# Changing a minibinder against a Mic1 domain-containing protein

Our target was a metazoan Mic1 domain-containing protein, possibly just one domain of it.

Target sequence: MQLGCLWTLQLNLAPLVTMIPDKDKLIQFLLYRIDSKSVILSVCAQMLVPGKQASLQSLAKVYDMLNVTYKQFLDSESQVTAGESTTNGVNRKVVIEQSDMFTHVFSVFEDYKDIKYKFVVAILIEYIRSLNQFNIPVQHYLYELIINVLVHNNCFYQLHQFLQYHVLSDSKPLACLMLSLESVYPPAHQLALDMLKRIQTANEEIIEVLLSKQQVLPALRFIRSVGIVDNVSSRKFLEAALNINDNMIFYTVFKFFEHRNHRLRSNPRFQTGEHCEQYVKQFEVLYGTDALMPIQ

Starting binder: GRIIKVRAGNQIYDAYIRKLPSFNGDYPRYKIYLVNRRGEEYLFYLTLDGNRYEVEVFFASSDDSDELSELAESIAERLISE

In silico complex, binder last:
Amino acid sequence: MQLGCLWTLQLNLAPLVTMIPDKDKLIQFLLYRIDSKSVILSVCAQMLVPGKQASLQSLAKVYDMLNVTYKQFLDSESQVTAGESTTNGVNRKVVIEQSDMFTHVFSVFEDYKDIKYKFVVAILIEYIRSLNQFNIPVQHYLYELIINVLVHNNCFYQLHQFLQYHVLSDSKPLACLMLSLESVYPPAHQLALDMLKRIQTANEEIIEVLLSKQQVLPALRFIRSVGIVDNVSSRKFLEAALNINDNMIFYTVFKFFEHRNHRLRSNPRFQTGEHCEQYVKQFEVLYGTDALMPIQ
Amino acid sequence: GRIIKVRAGNQIYDAYIRKLPSFNGDYPRYKIYLVNRRGEEYLFYLTLDGNRYEVEVFFASSDDSDELSELAESIAERLISE
């Protein structure tokens, strides 16, 4: 069997958690005990239990204590860090990362539907504010958790305000999440597009979103407006245009890329690597071979 | 959803895995978000069919298809074995 008796000595700290009423002093004490990570996380979870819940002010102090150490760890890691932290005496505190907090403290709020959801949102916002205070990049799963709580409690007005005031930072994963919410909150689609446009490195994502909604002509206007006509895949546009089942749109899109081919290569034909053979054949079926731009 | 650590080359990623709601007869589908310490990110979907899987990429910070394939394979293998 395992050496369970040695492990029970570590577990004896758990009863002391309920006996020390000042949780920020308890956490301060535990941070210097390298075997206390699970106890620290348990204390953080207990501070959120209804009827025993700590004030937001107490939570803020605890989160700041955790995140100071977390930031120091991240800084040492970026400085090529295998240098003897134990011999330096600097890194003796327990490090609680946001993934630890998500897994052991906050994940119980997934699918949370309760009148007290405002407190849950306030807790999560307070943790994020602490991360931002220490310039720790906030990971997407914390934003997703907040949004899920708001959606499950039908709080779309507050979700909109959080996006509008950038309480939730713009990102591609956040835009992806907003796109997935369209069925329950239709304005989420345009909010996602606006977010992607603000990111400026998300042109391909915007194209995919527009094409998936059968908005092929707006996608053509978009690539013209941002100046990326020469860099986009013609196959995706042709496929989307054909799926619309509107011959005028397909003709327009085909001719657009035929002219692009001619402009770029002095040859209106698509190359084998572009995988457009079926769309050329369909164009010929619909409009006749004479409709193709002459090679000369 | 849950978070696991996944390695590709010299980089360690936090992989956020969420199983998506499924309809009758649909194969299991997962949303996968990965990020490493340098902020390099991937978001893709995995659909499992027995011991096989399909990947649908929403975005990637790099065009390194070998890295994406390594990450997707590692996550798919773990999900299949569960």

Every structure and binding outcome here came from a prediction model; nothing was measured.

## Step 1: R37E + Y45V

Following R37E + Y45V, the binder was predicted to bind far less tightly than its parent, the best design so far, here the starting one. The binder's loop residue Arg37 had formed salt bridges with target Glu77 and Glu97, while its Tyr45 only grazed target Cys176. The variant could not be placed reliably. A glutamate facing those acids would plausibly be repelled, though the valine may have contributed too. The parent stayed.

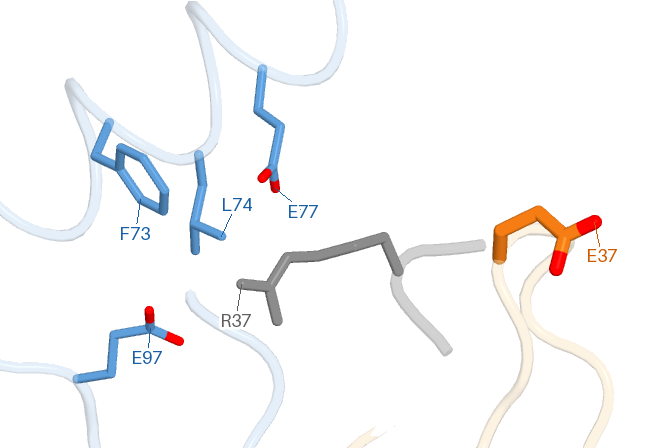
R37E laid onto the parent's pose near target Glu77 and Glu97, with the old side chain gray, the new one orange and target residues blue. Throughout, dashed lines are the polar contacts of just the one model drawn; a bond that most other predictions lack is treated as absent in the text.

## Step 2: Y33Q + E41V + F59W

With Y33Q + E41V + F59W introduced, predicted affinity fell sharply, and the changes were dropped. In the parent, Tyr33 rested against target His140 and Pro173, Glu41 skimmed that proline, and Phe59 lay against target Lys172, Pro173 and Glu205. No dependable complex emerged, so we can only infer that losing one ring, or enlarging another, spoiled the fit around the proline.

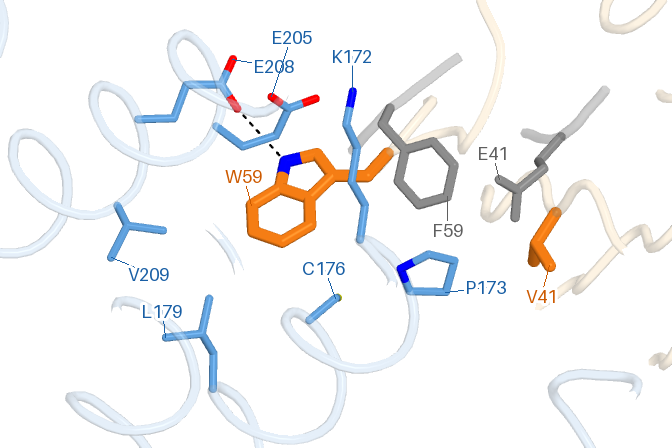
F59W and E41V near target Lys172, Pro173, Cys176 and Glu205.

## Step 3: L43K + F59M

Per the model, L43K + F59M probably lowered affinity a great deal, so the parent remained. Binder Leu43, on the fourth strand, had covered target Pro173 and Cys176. Lysine brought a charge to that nonpolar patch, while methionine replaced the flat ring of binder Phe59 with a flexible chain. Either could explain why the binder's position became uncertain.

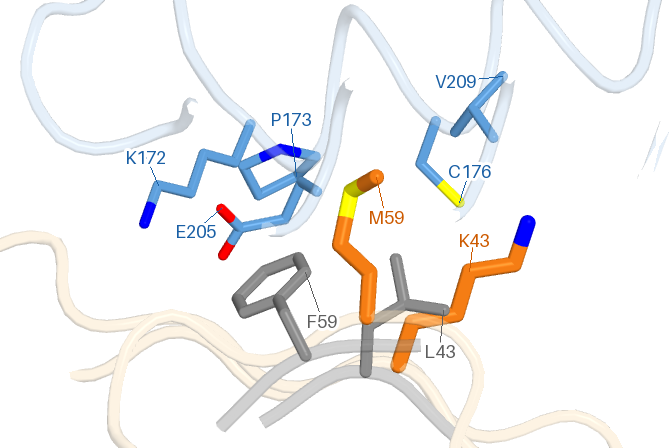
F59M and L43K near target Lys172, Pro173, Cys176 and Glu205.

## Step 4: G1N + I3L + F59L

In the G1N + I3L + F59L variant, the binder's modelled hold was weaker, and nothing was kept. Its Asn1 hydrogen-bonded to target Glu110, as the glycine backbone had, and its Leu3 met target Ser99, Phe102 and Tyr141, like the isoleucine before it. Binder Leu59, however, no longer reached target Glu205.

Elsewhere, binder Tyr16 lost its hydrogen bond to target Glu144, and binder Phe58 left target Leu179. New contacts, including hydrogen bonds to target Ser99 and Tyr141, apparently did not compensate.

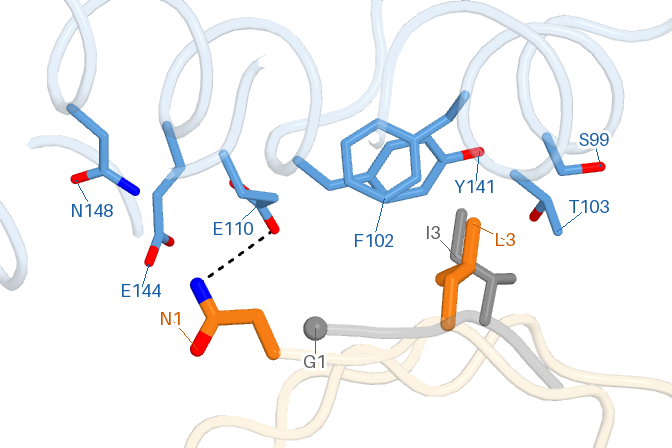
I3L and G1N near target Ser99, Phe102, Glu110 and Tyr141.

## Step 5: V35A + F58L + I80R

Following V35A + F58L + I80R, binding was expected to be much looser, with no trustworthy placement, and the parent stood. Binder Phe58, on the fifth strand, had nestled against target Cys176, Leu179 and Glu205. Binder Val35 only brushed target Gln139, and Ile80, in the binder's helix, made no lasting contact. The lost ring is a natural suspect, but arginine might also have disturbed the binder's own fold.

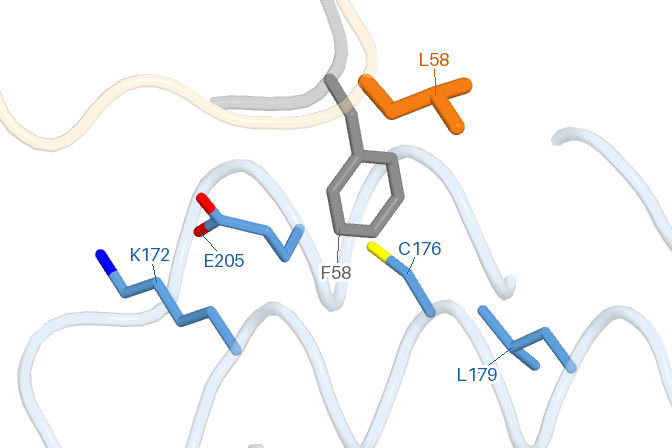
F58L near target Cys176, Leu179 and Glu205.

## Step 6: G1A + Y16A + L43F

With G1A + Y16A + L43F introduced, computed affinity dropped steeply, and the variant was set aside. Consider what binder Tyr16 had been doing: from the second strand, it pressed against target Phe102, Tyr141 and Glu144 and hydrogen-bonded to that glutamate. Alanine offers neither ring nor hydroxyl. That seems the likeliest cause, but the docking was unresolved, and the changes facing target Glu110 and Pro173 could share the blame.

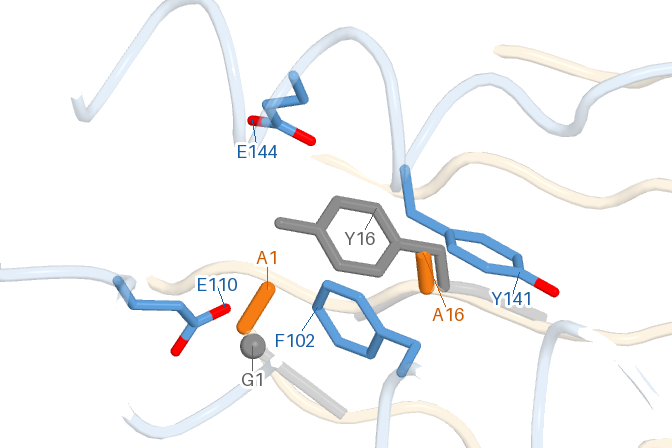
Y16A and G1A near target Phe102, Glu110, Tyr141 and Glu144.

## Step 7: K31Q + V35T + F58I

Per the model, K31Q + V35T + F58I probably cut affinity severely, leaving the parent in place. Binder Lys31, on the third strand, had made a salt bridge to target Glu144, which neutral glutamine cannot do. Isoleucine removed the ring beside target Cys176, and threonine altered a marginal contact with target Gln139. The lost charge and ring could both have mattered, but there was no credible complex to inspect.

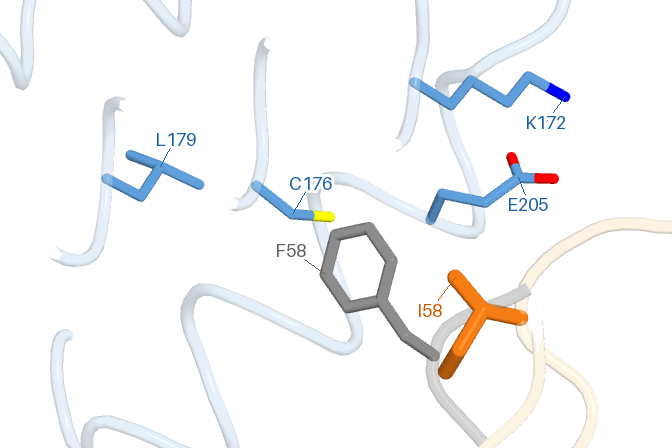
F58I near target Cys176, Leu179 and Glu205.

## Step 8: I3F + D14M

In the I3F + D14M variant, the predicted hold was far weaker, and neither change survived. Binder Ile3, on the first strand, had fitted against target Ser99, Phe102 and Tyr141, while binder Asp14 scarcely reached that tyrosine. Phenylalanine may have been too bulky there, although with paired changes and no settled binding arrangement, that remains a guess.

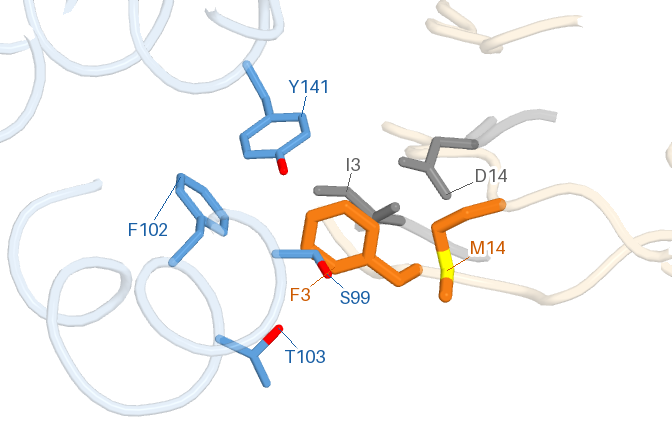
I3F and D14M near target Ser99, Phe102, Thr103 and Tyr141.

## Step 9: D49E + E56Q + F58L

Following D49E + E56Q + F58L, the binder was predicted to bind less tightly, so the parent carried on. Binder positions 49 and 56 had no regular target contact before or after. Its Leu58 only grazed target Cys176 and Glu205, where phenylalanine had sat snugly.

Target Glu144 also lost its hydrogen bond with binder Tyr16 and its salt bridge with binder Lys31, and binder Phe59 slipped off target Glu205. Perhaps the missing ring had helped seat the whole sheet.

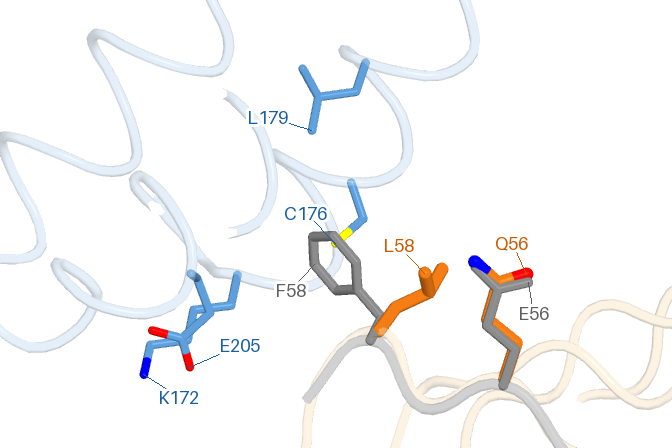
F58L and E56Q near target Cys176, Leu179 and Glu205.

## Step 10: R37K + L43F

With R37K + L43F introduced, modelled affinity fell, and both changes were discarded. Binder Lys37 kept the salt bridge to target Glu77 but not to Glu97, suggesting that arginine's broad, forked tip was better at spanning those acids. Binder Phe43 still covered target Pro173 and Cys176, but its bulk may explain why binder Phe58 lost touch with target Leu179.

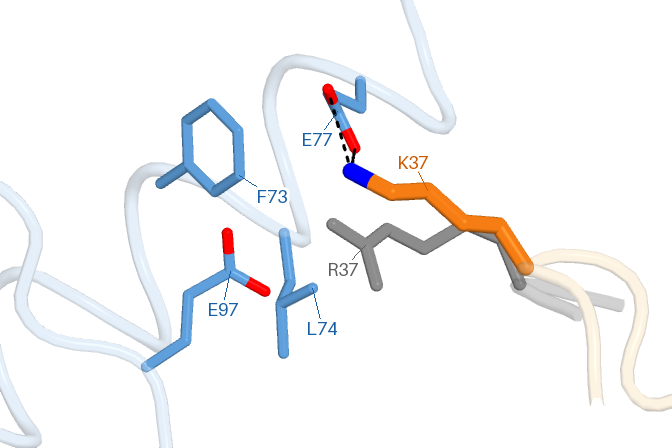
R37K near target Phe73, Leu74, Glu77 and Glu97.

## Step 11: R18Q + Y45H + F59L

Per the model, R18Q + Y45H + F59L probably lowered affinity, and the parent was retained. Binder Arg18, on the second strand, had formed a salt bridge with target Glu144; glutamine hardly reached it. Binder His45 gave up tyrosine's faint contact with target Cys176, while binder Leu59 kept phenylalanine's partners and added that cysteine.

The neighbours shifted too: binder Tyr16 lost its hydrogen bond, and binder Leu43 and Phe58 came off target Pro173 and Cys176, respectively. The cost may therefore have been spread across the interface.

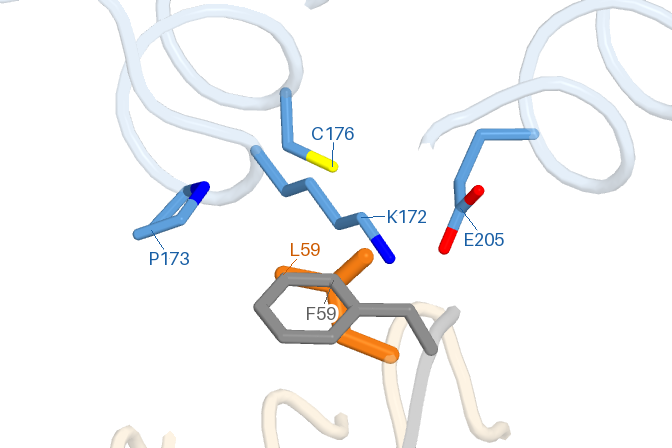
F59L near target Lys172, Pro173, Cys176 and Glu205.

## Step 12: R18K + A60S

In the R18K + A60S variant, the predicted hold was stronger, and this design became the parent. Binder Lys18 made the same salt bridge to target Glu144 that arginine had, keeping a positive charge beside the acid. Binder position 60 had no consistent target contact as alanine or serine. The contacts did not explain the gain, and we cannot assign it to either change.

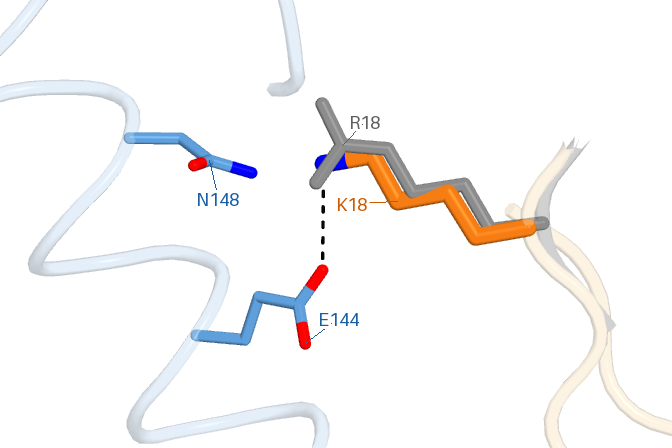
R18K near target Glu144 and Asn148.

## Step 13: N10G + F23P + P28R

Following N10G + F23P + P28R, the binder was expected to bind about as tightly as its parent, which stayed. All three positions lay in binder loops that did not steadily engage the target, before or after. That is presumably why such substantial changes in shape and charge were tolerated.

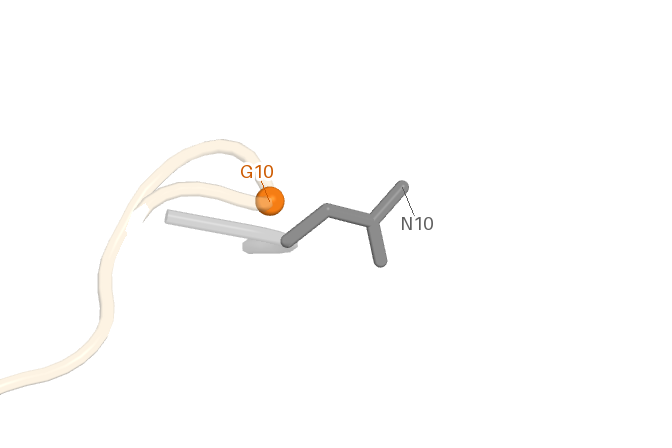
N10G, with no target residue close enough to be drawn.

## Step 14: K31R + Y45F + E73R

With K31R + Y45F + E73R introduced, predicted affinity rose, and all three changes passed into a new parent. Binder Arg31 maintained the salt bridge to target Glu144, while binder Lys18 let go of that acid and was paired with target Glu110. Binder Phe45 settled against target Cys176, which tyrosine had merely brushed, and binder Tyr16 gained contact with target His140. Arg73, in the binder's helix, made no persistent contact.

Shedding a hydroxyl plausibly suited the nonpolar patch, and arginine may have engaged the glutamate better, but neither was tested alone.

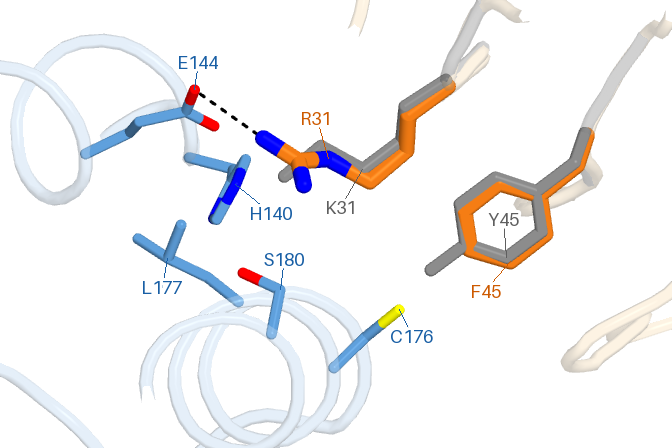
K31R and Y45F near target His140, Glu144 and Cys176.

## Step 15: Y13F + R31E + L43M

Per the model, Y13F + R31E + L43M probably reduced affinity greatly, and the parent stood. Binder Glu31 put a negative charge beside target Glu144, where arginine had made a salt bridge. Binder Met43 preserved leucine's contacts, and position 13 remained off the interface, so repulsion is the likeliest explanation. Binder Tyr16 also left target His140, and the return of binder Lys18 to the glutamate was evidently not enough.

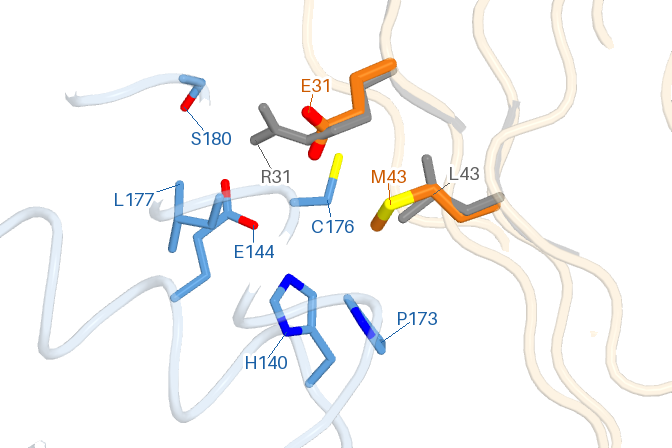
L43M and R31E near target His140, Glu144, Pro173 and Cys176.

## Step 16: L34A + G39N + F58I

In the L34A + G39N + F58I variant, the computed hold was weaker, and the changes were not kept. Binder Ile58 managed only a glancing contact with target Cys176, losing Leu179 and Glu205. Binder Asn39 just reached target Pro137 and Gln139, while position 34 stayed uninvolved.

Binder Tyr16 switched its hydrogen bond from target Glu144 to Glu110, binder Leu43 left target Pro173, and binder Asp14 approached the like-charged target Glu97. Again, losing the ring may have unsettled the sheet, though so might the smaller alanine.

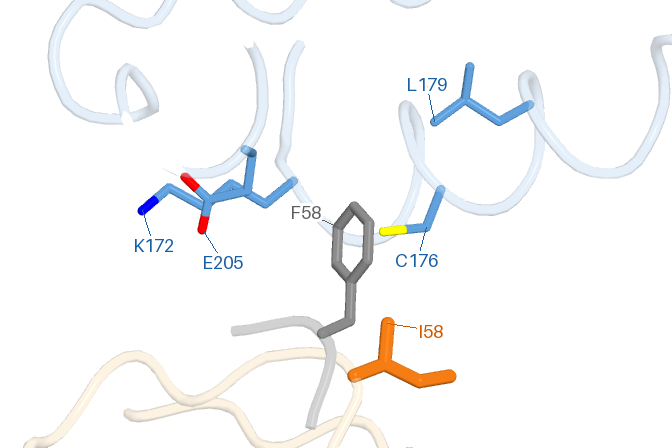
F58I near target Lys172, Cys176, Leu179 and Glu205.

## The resulting design and its lessons

The best design came from step 14. It carried R18K + K31R + Y45F + A60S + E73R and was predicted to bind far better than the start, with a confidently modelled interface.

Final binder: GRIIKVRAGNQIYDAYIKKLPSFNGDYPRYRIYLVNRRGEEYLFFLTLDGNRYEVEVFFSSSDDSDELSELARSIAERLISE

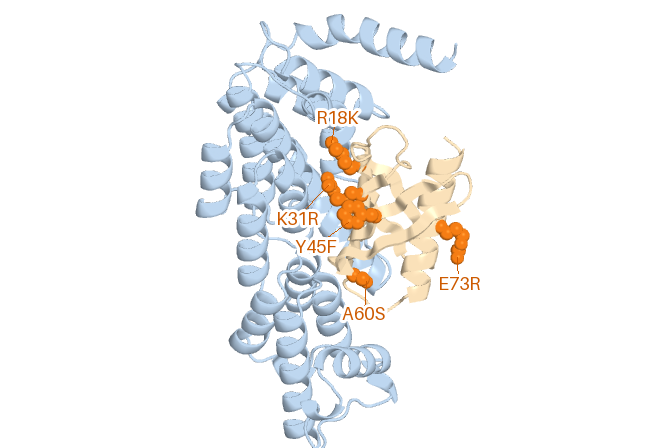
The whole final complex, with the target pale blue, the binder pale orange and side chains that differ from the start as orange spheres.

So what did this target want? The predictions favored positive binder side chains opposite its acids: Arg31 at target Glu144, Lys18 at target Glu110, and Arg37 spanning target Glu77 and Glu97. Around target Phe102 and Tyr141, they favored the binder's branched Ile3 and aromatic, hydrogen-bonding Tyr16. Around target Pro173 and Cys176, they favored a largely nonpolar binder face of Tyr33, Leu43, Phe45, Phe58 and Phe59.

Because changes always came in groups, each preference is an inference. Still, the predictions argued against acids at binder positions 31 and 37, neutral residues at 18 and 31, a charge at 43, extra bulk at 3, removing the rings at 16 and 33, and replacing either phenylalanine at 58 or 59.